# Redesigning a minibinder against RuvC

The target is the crossover junction endodeoxyribonuclease RuvC from a candidate division WOR-3 bacterium.

Target sequence: MLILGIDPGLRASGVAVIDHNYEIKFTETLYTETGSLSERLHILYEGISKILDDWNPDVVVIESTIYYRNVKTALTLGAVRGAFLLAVAQKGVEVAEISPTKVKLSLTGQGRAKKKQVAYMVKNLVKLDRELTEHEFDAVGVCIAYLRNLKNAIRLRR

Starting minibinder: NKEEEKEALRELIKILQKILEIIFKESEKLDKEAKKSGSEELKRRIKILIAIMSEIADIIWIIREYIAQ

Here is the predicted structure of the unmutated complex.
Amino acid sequence: MLILGIDPGLRASGVAVIDHNYEIKFTETLYTETGSLSERLHILYEGISKILDDWNPDVVVIESTIYYRNVKTALTLGAVRGAFLLAVAQKGVEVAEISPTKVKLSLTGQGRAKKKQVAYMVKNLVKLDRELTEHEFDAVGVCIAYLRNLKNAIRLRR
Amino acid sequence: NKEEEKEALRELIKILQKILEIIFKESEKLDKEAKKSGSEELKRRIKILIAIMSEIADIIWIIREYIAQ
Repeated sequence: MLILGIDPGLRASGVAVIDHNYEIKFTETLYTETGSLSERLHILYEGISKILDDWNPDVVVIESTIYYRNVKTALTLGAVRGAFLLAVAQKGVEVAEISPTKVKLSLTGQGRAKKKQVAYMVKNLVKLDRELTEHEFDAVGVCIAYLRNLKNAIRLRR
Repeated sequence: NKEEEKEALRELIKILQKILEIIFKESEKLDKEAKKSGSEELKRRIKILIAIMSEIADIIWIIREYIAQ
């Protein structure tokens, strides 16, 4: 089972591919530093489409939108998420969403855990054999949280 | 009484989170010591603490989903 996790952002989006044993198969940061919004969304769409073709994951997990004070930021992230979701839909891959609070809860037992505590758990749950960007690291956290939630949902049903 | 059960479970979550905080601080302390000494014994103890924290976090998740039903 391969999980593709996305930490969305206009300037930089984190992508990670991990298996059900928490082995990291691939990471990348998709950068869009210049250009119009439409041009930058196109770059993100093409970038994720290539990764989907290369890895053919069983599910894409994307971090859900939290309420933002700045409406412009919220609309921009919505557009970014839209570009990613379109690419995933065109490949026919299953999509799951997870909130930042749920990511923290799954990793640490505390939905309001500090960044340091979340990072400590991720570092100790996977083998890091290279340096990851902050965005790639966050995408790994999204993957782990999804896998743990899936396992725990099965345990609750039993 | 279902509401009394839910309140008891919420108190259990608070207790489990306090335990997590204690274990996290101990794990950080051992991690610093392991980095200085290179001790394989300390690394094994850290792995055990990580596993315990993970199980407690899983229990908290399950309890919260049960309460939300």

Every structure and binding outcome described here comes from computation, with no experimental measurement behind it.

## Trial 1: Positions 27 and 50

The starting design serves as the template, meaning the best design so far. It receives methionine in place of Ser27, which hydrogen-bonds to target Tyr120 from the binder's first helix, and tyrosine in place of Ile50, which rests against target Tyr120, Met121 and Asn124 from the second. The predicted binding call is a large loss. The variant cannot be placed reliably, perhaps because two bigger side chains crowd the same patch.

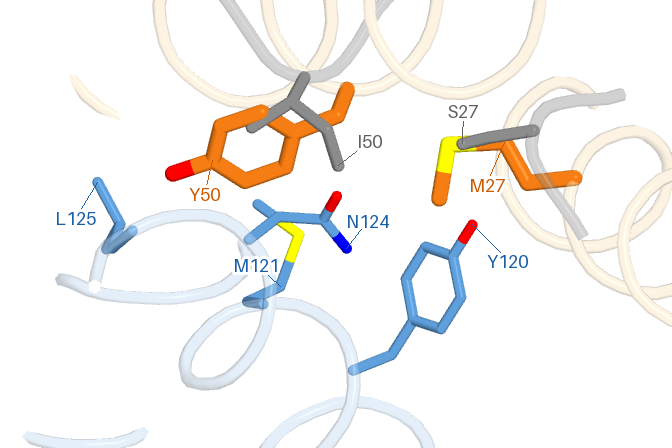
Tyrosine in place of Ile50 and methionine in place of Ser27, with old side chains gray, new ones orange, and target Tyr120, Met121, Asn124 and Leu125 blue. The close-ups each come from a single predicted structure, whose polar contacts are dashed; the text goes by what most predictions agree on, which may be fewer bonds.

## Trial 2: Positions 50, 58 and 61

The binder again takes tyrosine in place of Ile50, now with glutamine in place of both Asp58 and Trp61. Asp58 forms salt bridges with target Arg148 and Arg155, while Trp61 lies against target Asn149, Asn152 and Ala153. These replacements are predicted to weaken binding greatly. No dependable binding geometry emerges. Glutamine supplies neither a negative charge nor a broad ring, and either absence could matter.

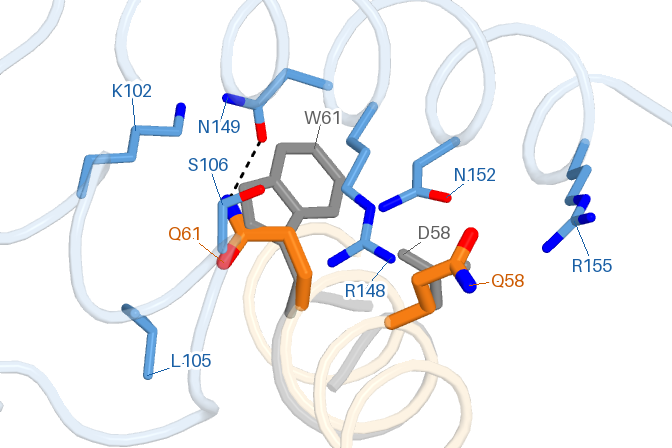
Glutamine in place of Trp61 and Asp58, with target Arg148, Asn149, Asn152 and Arg155.

## Trial 3: Positions 20, 28 and 54

This variant has lysine in place of Leu20, serine in place of Glu28 and glutamate in place of Ser54. On the target, the leucine grazes Thr108 and Gly109, the original glutamate pairs with Lys116, and the original serine makes a backbone hydrogen bond to Arg148. The computed verdict is strongly destabilizing for binding. The binder's position becomes uncertain; partly burying new charges may be costly.

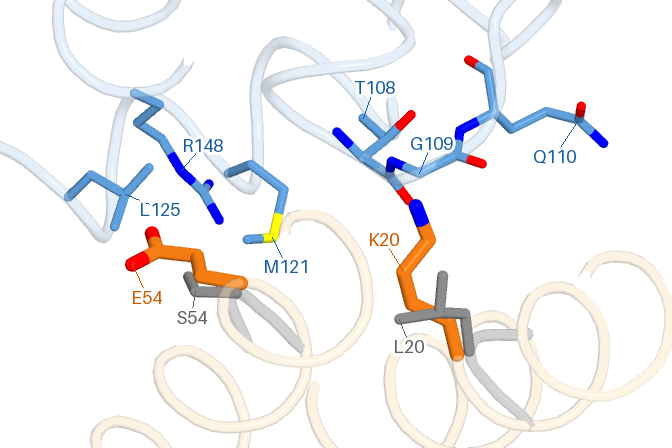
Glutamate in place of Ser54 and lysine in place of Leu20, overlaid on the template's pose, with target Thr108, Gly109, Met121 and Arg148.

## Trial 4: Positions 58 and 61

Tyrosine in place of Asp58 and aspartate in place of Trp61 alter the binder residues facing target Arg148, Asn149, Asn152 and Arg155. Benchmarked against the template, the variant ranks far lower for predicted binding. Its contacts cannot be trusted, but the result suggests that an acid and an aromatic ring cannot simply trade places here.

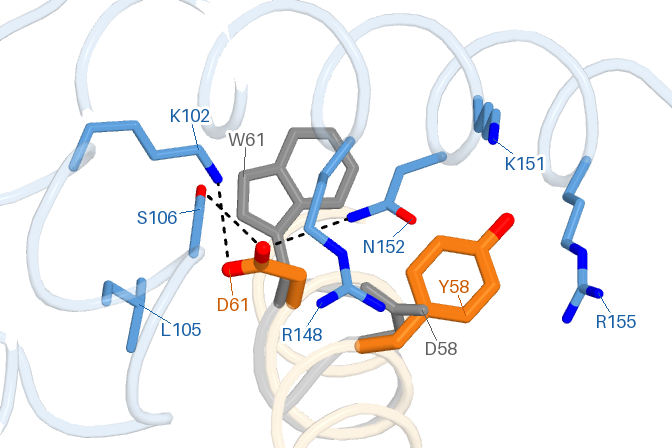
Aspartate in place of Trp61 and tyrosine in place of Asp58, with target Leu105, Arg148, Asn152 and Arg155.

## Trial 5: Positions 46 and 66

The binder carries methionine in place of Ile46, which skims target Tyr120 and Asn124, and glutamate in place of Tyr66, which just reaches target Leu156. The modelled binding call is a large loss. No convincing complex is found, a result that such marginal contacts do not explain.

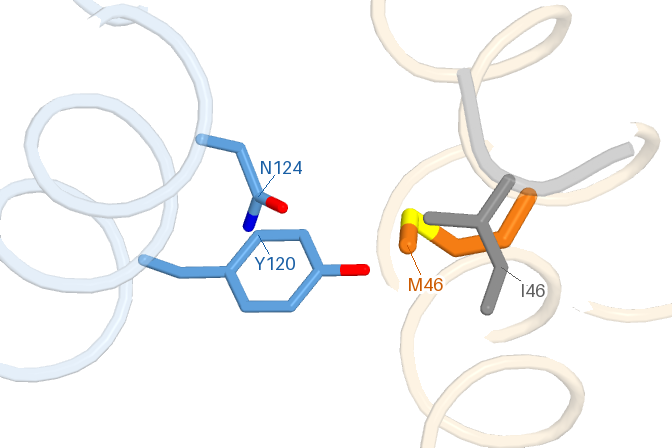
Methionine in place of Ile46, with target Tyr120 and Asn124.

## Trial 6: Positions 57 and 64

Next come isoleucine in place of Ala57 and threonine in place of Arg64. The alanine lightly contacts target Leu105, Ser106, Thr108, Gly109 and Arg148; the arginine leans on target Leu105. The pair is predicted to strengthen binding, and both replacements enter the template.

Binder Ile57 now nestles against target Ser106, Leu107, Thr108 and Gly109, where a helix runs into a loop. Binder Thr64 retains target Leu105, and binder Trp61 gains target Leu105 and Ser106. Isoleucine probably fills space that alanine leaves empty, although its contribution is not isolated.

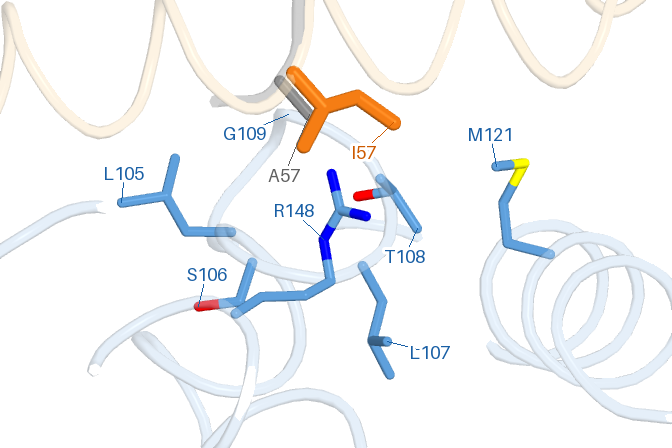
Isoleucine in place of Ala57, with target Leu105 through Gly109.

## Trial 7: Positions 50 and 65

The new template receives leucine in place of Ile50, which now rests on target Asn124, and isoleucine in place of Glu65, the salt-bridge partner of target Lys102. The change is predicted to destabilize binding severely. Binder Leu50 meets target Met121 and Asn124, Ile65 meets target Leu156, and binder Glu55 gains a bridge to target Arg155. Losing the lysine pairing may outweigh all these additions.

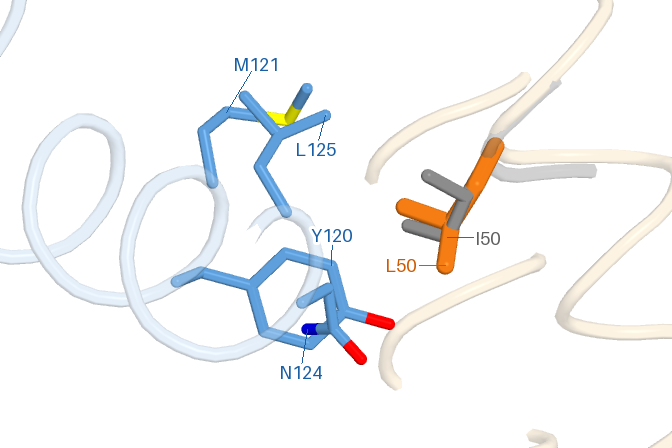
Leucine in place of Ile50, with target Tyr120, Met121 and Asn124.

## Trial 8: Positions 50, 53 and 69

The replacements are alanine in place of Ile50, leucine in place of Met53 and asparagine in place of Gln69. The old residues touch target Asn124, Met121 and, faintly, Leu156, respectively. Against the template, predicted binding ranks far lower.

Binder Ala50 and Leu53 keep those partners, and some contacts appear elsewhere. However, binder Ser27 loses its backbone hydrogen bond to target Tyr120, Ile57 leaves target Ser106, and Asp58 loses a bridge to target Lys151. Reshaping these hydrophobic residues may shift how the whole binder sits.

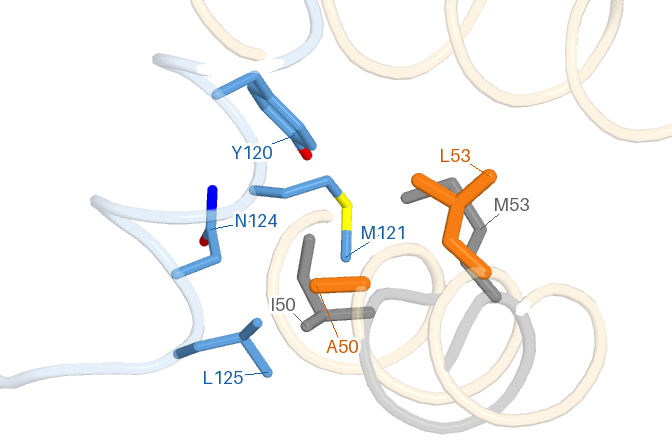
Alanine in place of Ile50 and leucine in place of Met53, with target Tyr120, Met121 and Asn124.

## Trial 9: Positions 24 and 57

The binder takes tyrosine in place of Phe24, which lies against target Gln117 and Tyr120, and tyrosine in place of Ile57, which covers target Ser106 through Gly109. The computed binding call is a large loss. The variant has no well-defined placement. Plausibly, a ring at position 57 is too bulky so near the target's backbone, though this trial cannot separate the two tyrosines.

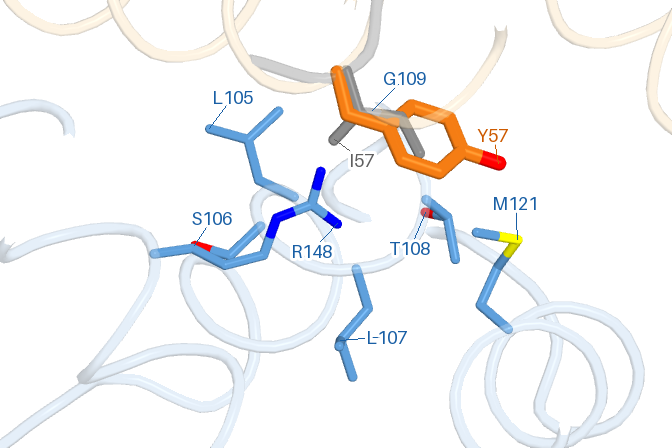
Tyrosine in place of Ile57, with target Leu105 through Gly109, Met121 and Arg148.

## Trial 10: Positions 17 and 24

Serine goes in place of Gln17, which hydrogen-bonds to the backbone of target Gly109 and touches target Gln110. Tryptophan goes in place of Phe24, beside target Gln117 and Tyr120. Together they are predicted to weaken binding. Binder Trp24 keeps the same partners, while Ser17 has no lasting contact. Serine is probably too short to reach the loop, and the larger ring brings no evident compensation.

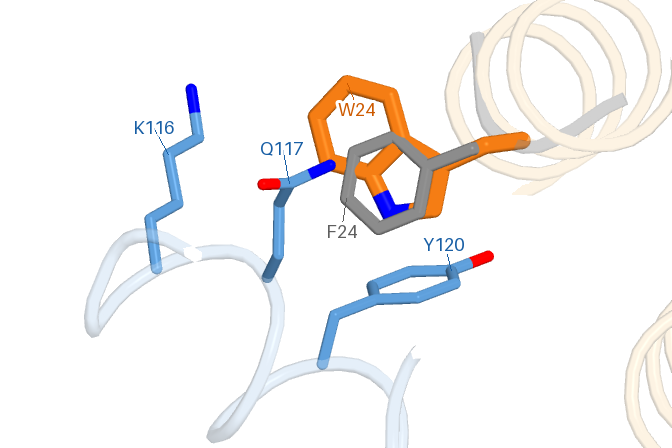
Tryptophan in place of Phe24, with target Lys116, Gln117 and Tyr120.

## Trial 11: Positions 21 and 54

This variant has glutamine in place of Glu21, which grazes target Gln117, and leucine in place of Ser54, which hydrogen-bonds to target Arg148. The predicted verdict is stabilizing for binding, and both are carried forward.

Binder Gln21 remains marginal, but Leu54 fits against target Met121, Leu125 and Arg148. Methionine, leucine and the hydrocarbon stretch of an arginine can form a greasy surface, and covering it is likely worth more than serine's hydrogen bonding. Removing the charge at binder position 21 may also contribute.

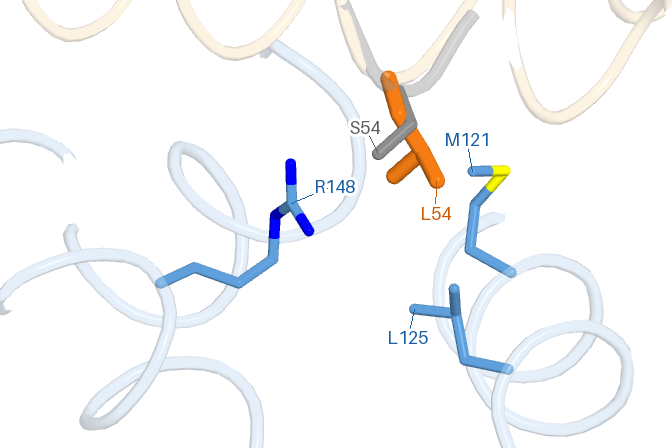
Leucine in place of Ser54, with target Met121, Leu125 and Arg148.

## Trial 12: Positions 20 and 21

The binder receives phenylalanine in place of Leu20, at the fringe of target Thr108 and Gly109, and arginine in place of Gln21, at the fringe of target Gln117. The variant ranks below the template for predicted binding.

Binder Phe20 presses on target Thr108 and Met121, while Arg21 only brushes target Gln110. Meanwhile binder Leu54, Trp61 and Thr64 lose target Met121, Ser106 and Leu105, respectively. The ring may win its contacts at the second helix's expense.

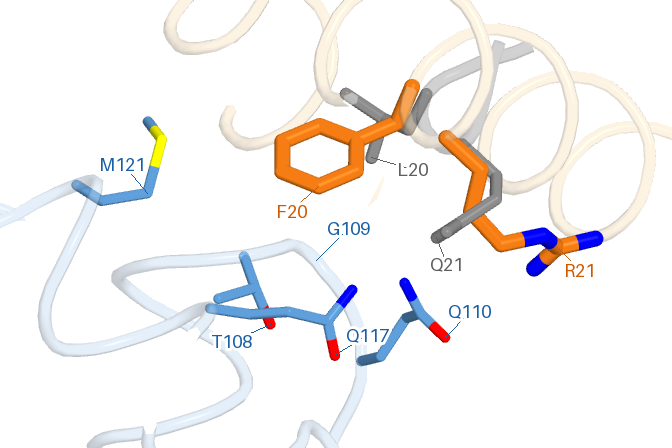
Phenylalanine in place of Leu20 and arginine in place of Gln21, with target Thr108, Gln110, Gln117 and Met121.

## Trial 13: Positions 24 and 50

Methionine in place of Phe24 changes the partner of target Gln117 and Tyr120, and histidine in place of Ile50 changes that of target Asn124. The predicted binding call is a large loss. Binder Met24 adds target Met121, and His50 hydrogen-bonds to target Tyr120 and Asn124, but binder Ile57 loses target Ser106. The new bonds may not repay the cost of stripping water from histidine and giving up a rigid phenyl ring.

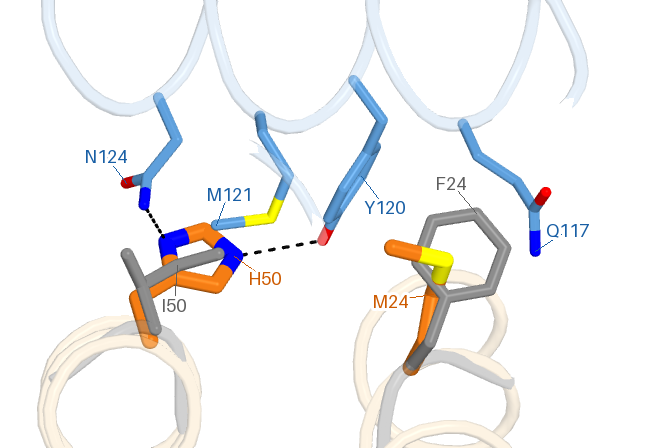
Histidine in place of Ile50 and methionine in place of Phe24, with target Gln117, Tyr120, Met121 and Asn124.

## Trial 14: Positions 57 and 65

The binder carries glutamine in place of Ile57, which covers target Ser106 through Gly109, and arginine in place of Glu65, which pairs with target Lys102. Binding is predicted to weaken sharply.

Binder Gln57 hydrogen-bonds to the backbone of target Leu107, but Arg65 brings a positive charge close to the positive lysine. Binder Trp61 and Thr64 both lose target Leu105, and the tryptophan also loses target Ser106. Repulsion and poorer hydrophobic packing are both plausible causes.

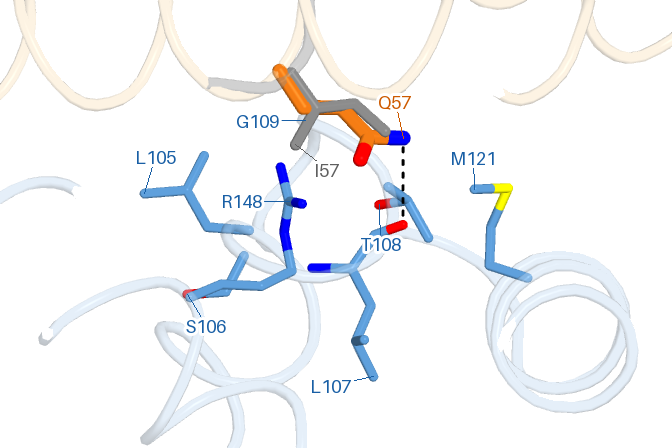
Glutamine in place of Ile57, with target Leu105 through Gly109.

## Trial 15: Positions 50 and 58

Glutamine goes in place of Ile50, beside target Asn124, and histidine in place of Asp58, which in this template bridges target Arg148, Lys151 and Arg155. The computed verdict is strongly destabilizing for binding. The complex is too uncertain to read, but a mostly neutral histidine would be a poor substitute for an acid amid these positive charges.

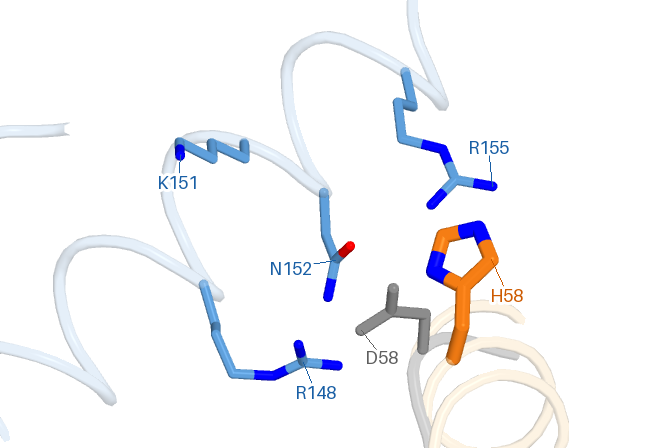
Histidine in place of Asp58, with target Arg148, Lys151, Asn152 and Arg155.

## Trial 16: Positions 54 and 65

This variant has proline in place of Leu54, which contacts target Met121, Leu125 and Arg148, and alanine in place of Glu65, the partner of target Lys102. Benchmarked against the template, it ranks far lower for modelled binding.

Binder Pro54 touches target Met121 and makes a backbone hydrogen bond to target Arg148, but misses target Leu125. Binder Ala65 merely grazes target Leu156, and Ile57 loses target Ser106. Proline lacks the amide hydrogen a helix needs, so distortion may compound the missing salt bridge.

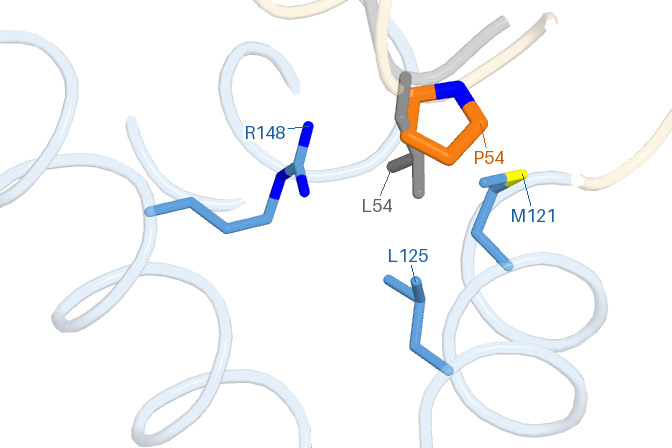
Proline in place of Leu54, with target Met121, Leu125 and Arg148.

## Trial 17: Positions 60 and 62

The binder takes asparagine in place of Ile60, which rests on target Gly109, and threonine in place of Ile62, which rests on target Arg155. The predicted binding call is a large loss.

Binder Asn60 hydrogen-bonds to the glycine's backbone, and Thr62 shifts to target Leu156. Despite some gains nearby, binder Ile57 loses target Leu107 and binder Asp58 loses target Asn152. These smaller polar residues probably support the surrounding packing less well.

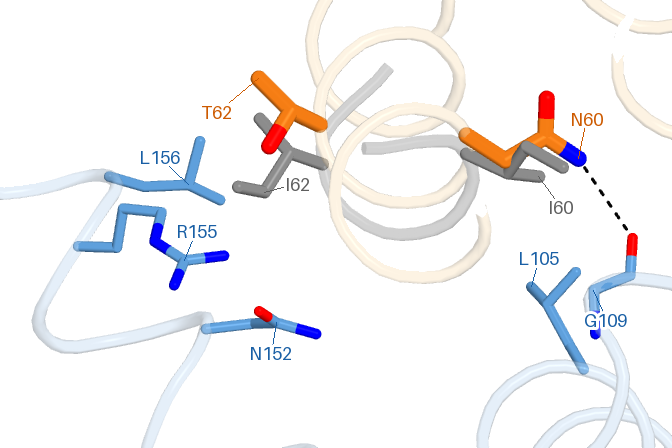
Threonine in place of Ile62 and asparagine in place of Ile60, with target Gly109, Asn152, Arg155 and Leu156.

## Trial 18: Positions 21 and 46

Glutamate returns in place of Gln21, which skims target Gln117, alongside valine in place of Ile46, which skims target Tyr120 and Asn124. The pair is predicted to leave binding about unchanged, and the template stays as it is. Binder Glu21 has no persistent partner, Val46 stays peripheral, and Ile50 gains target Tyr120. Since restoring glutamate appears to cost little, Leu54 looks the likelier source of the gain in trial 11.

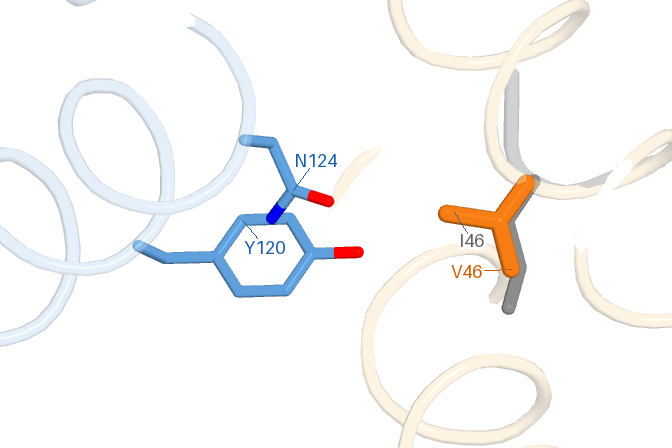
Valine in place of Ile46, with target Tyr120 and Asn124.

## Trial 19: Positions 24, 31 and 55

The binder receives tyrosine in place of Phe24, threonine in place of Asp31 and alanine in place of Glu55. The phenylalanine contacts target Gln117 and Tyr120, the aspartate contacts target Tyr120, and the glutamate now only brushes target Arg155. The predicted verdict is stabilizing for binding, and all three are kept.

Binder Tyr24 retains both partners, Thr31 adds a hydrogen bond to target Tyr120, and Ala55 has no regular contact. Binder Ile50 also gains target Tyr120, although Asp58 loses its bridge to target Lys151. A better fit around the target's tyrosine may explain the gain, but no single replacement can claim it. That Tyr24 is tolerated here points toward Tyr57 as the problem in trial 9.

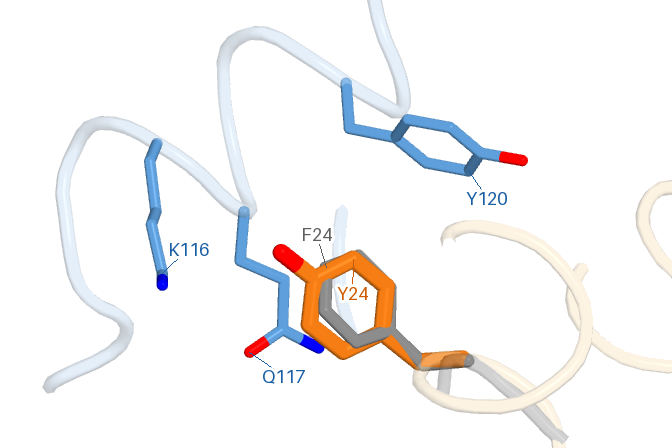
Tyrosine in place of Phe24, with target Lys116, Gln117 and Tyr120.

## What this target wants from a binder

The design from trial 19 is the best overall and ranks far above the start for predicted binding. It carries the new residues Gln21, Tyr24, Thr31, Leu54, Ala55, Ile57 and Thr64.

Final sequence: NKEEEKEALRELIKILQKILQIIYKESEKLTKEAKKSGSEELKRRIKILIAIMLAIIDIIWIITEYIAQ

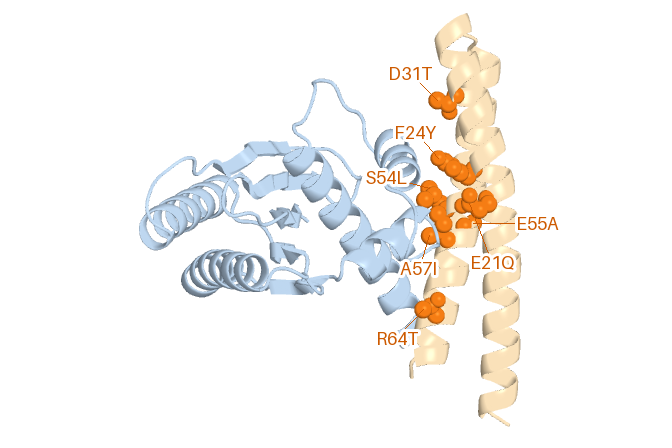
The whole final complex, with the target pale blue, the binder pale orange and side chains that differ from the start as orange spheres.

The predictions favor medium-sized hydrophobic side chains along the binder's second helix: Ile50 against target Tyr120 and Asn124, Met53 against target Met121, Leu54 against target Met121, Leu125 and Arg148, and Ile57 against target Ser106, Thr108 and Gly109. Further along, they favor an acid at 58 for target Arg148 and Arg155, tryptophan at 61 over target Asn149, Asn152 and Ala153, and an acid at 65 for target Lys102.

On the first helix, they favor phenylalanine or tyrosine at 24, with the small hydroxyl-bearing Ser27 and Thr31 hydrogen-bonding to target Tyr120. Binder Gln17 supplies the reach to the backbone of target Gly109.

Because the replacements come in groups, each positional lesson is an inference. With that caution, the predictions argue against removing either acid, replacing Ile50 or Trp61, putting proline or glutamate at 54, placing a ring or polar side chain at 57, making 60 and 62 polar, or adding charge or bulk at 20. They favor filling open space while keeping existing packing and charge pairs, since an added hydrogen bond often accompanies a worse design when those are disturbed.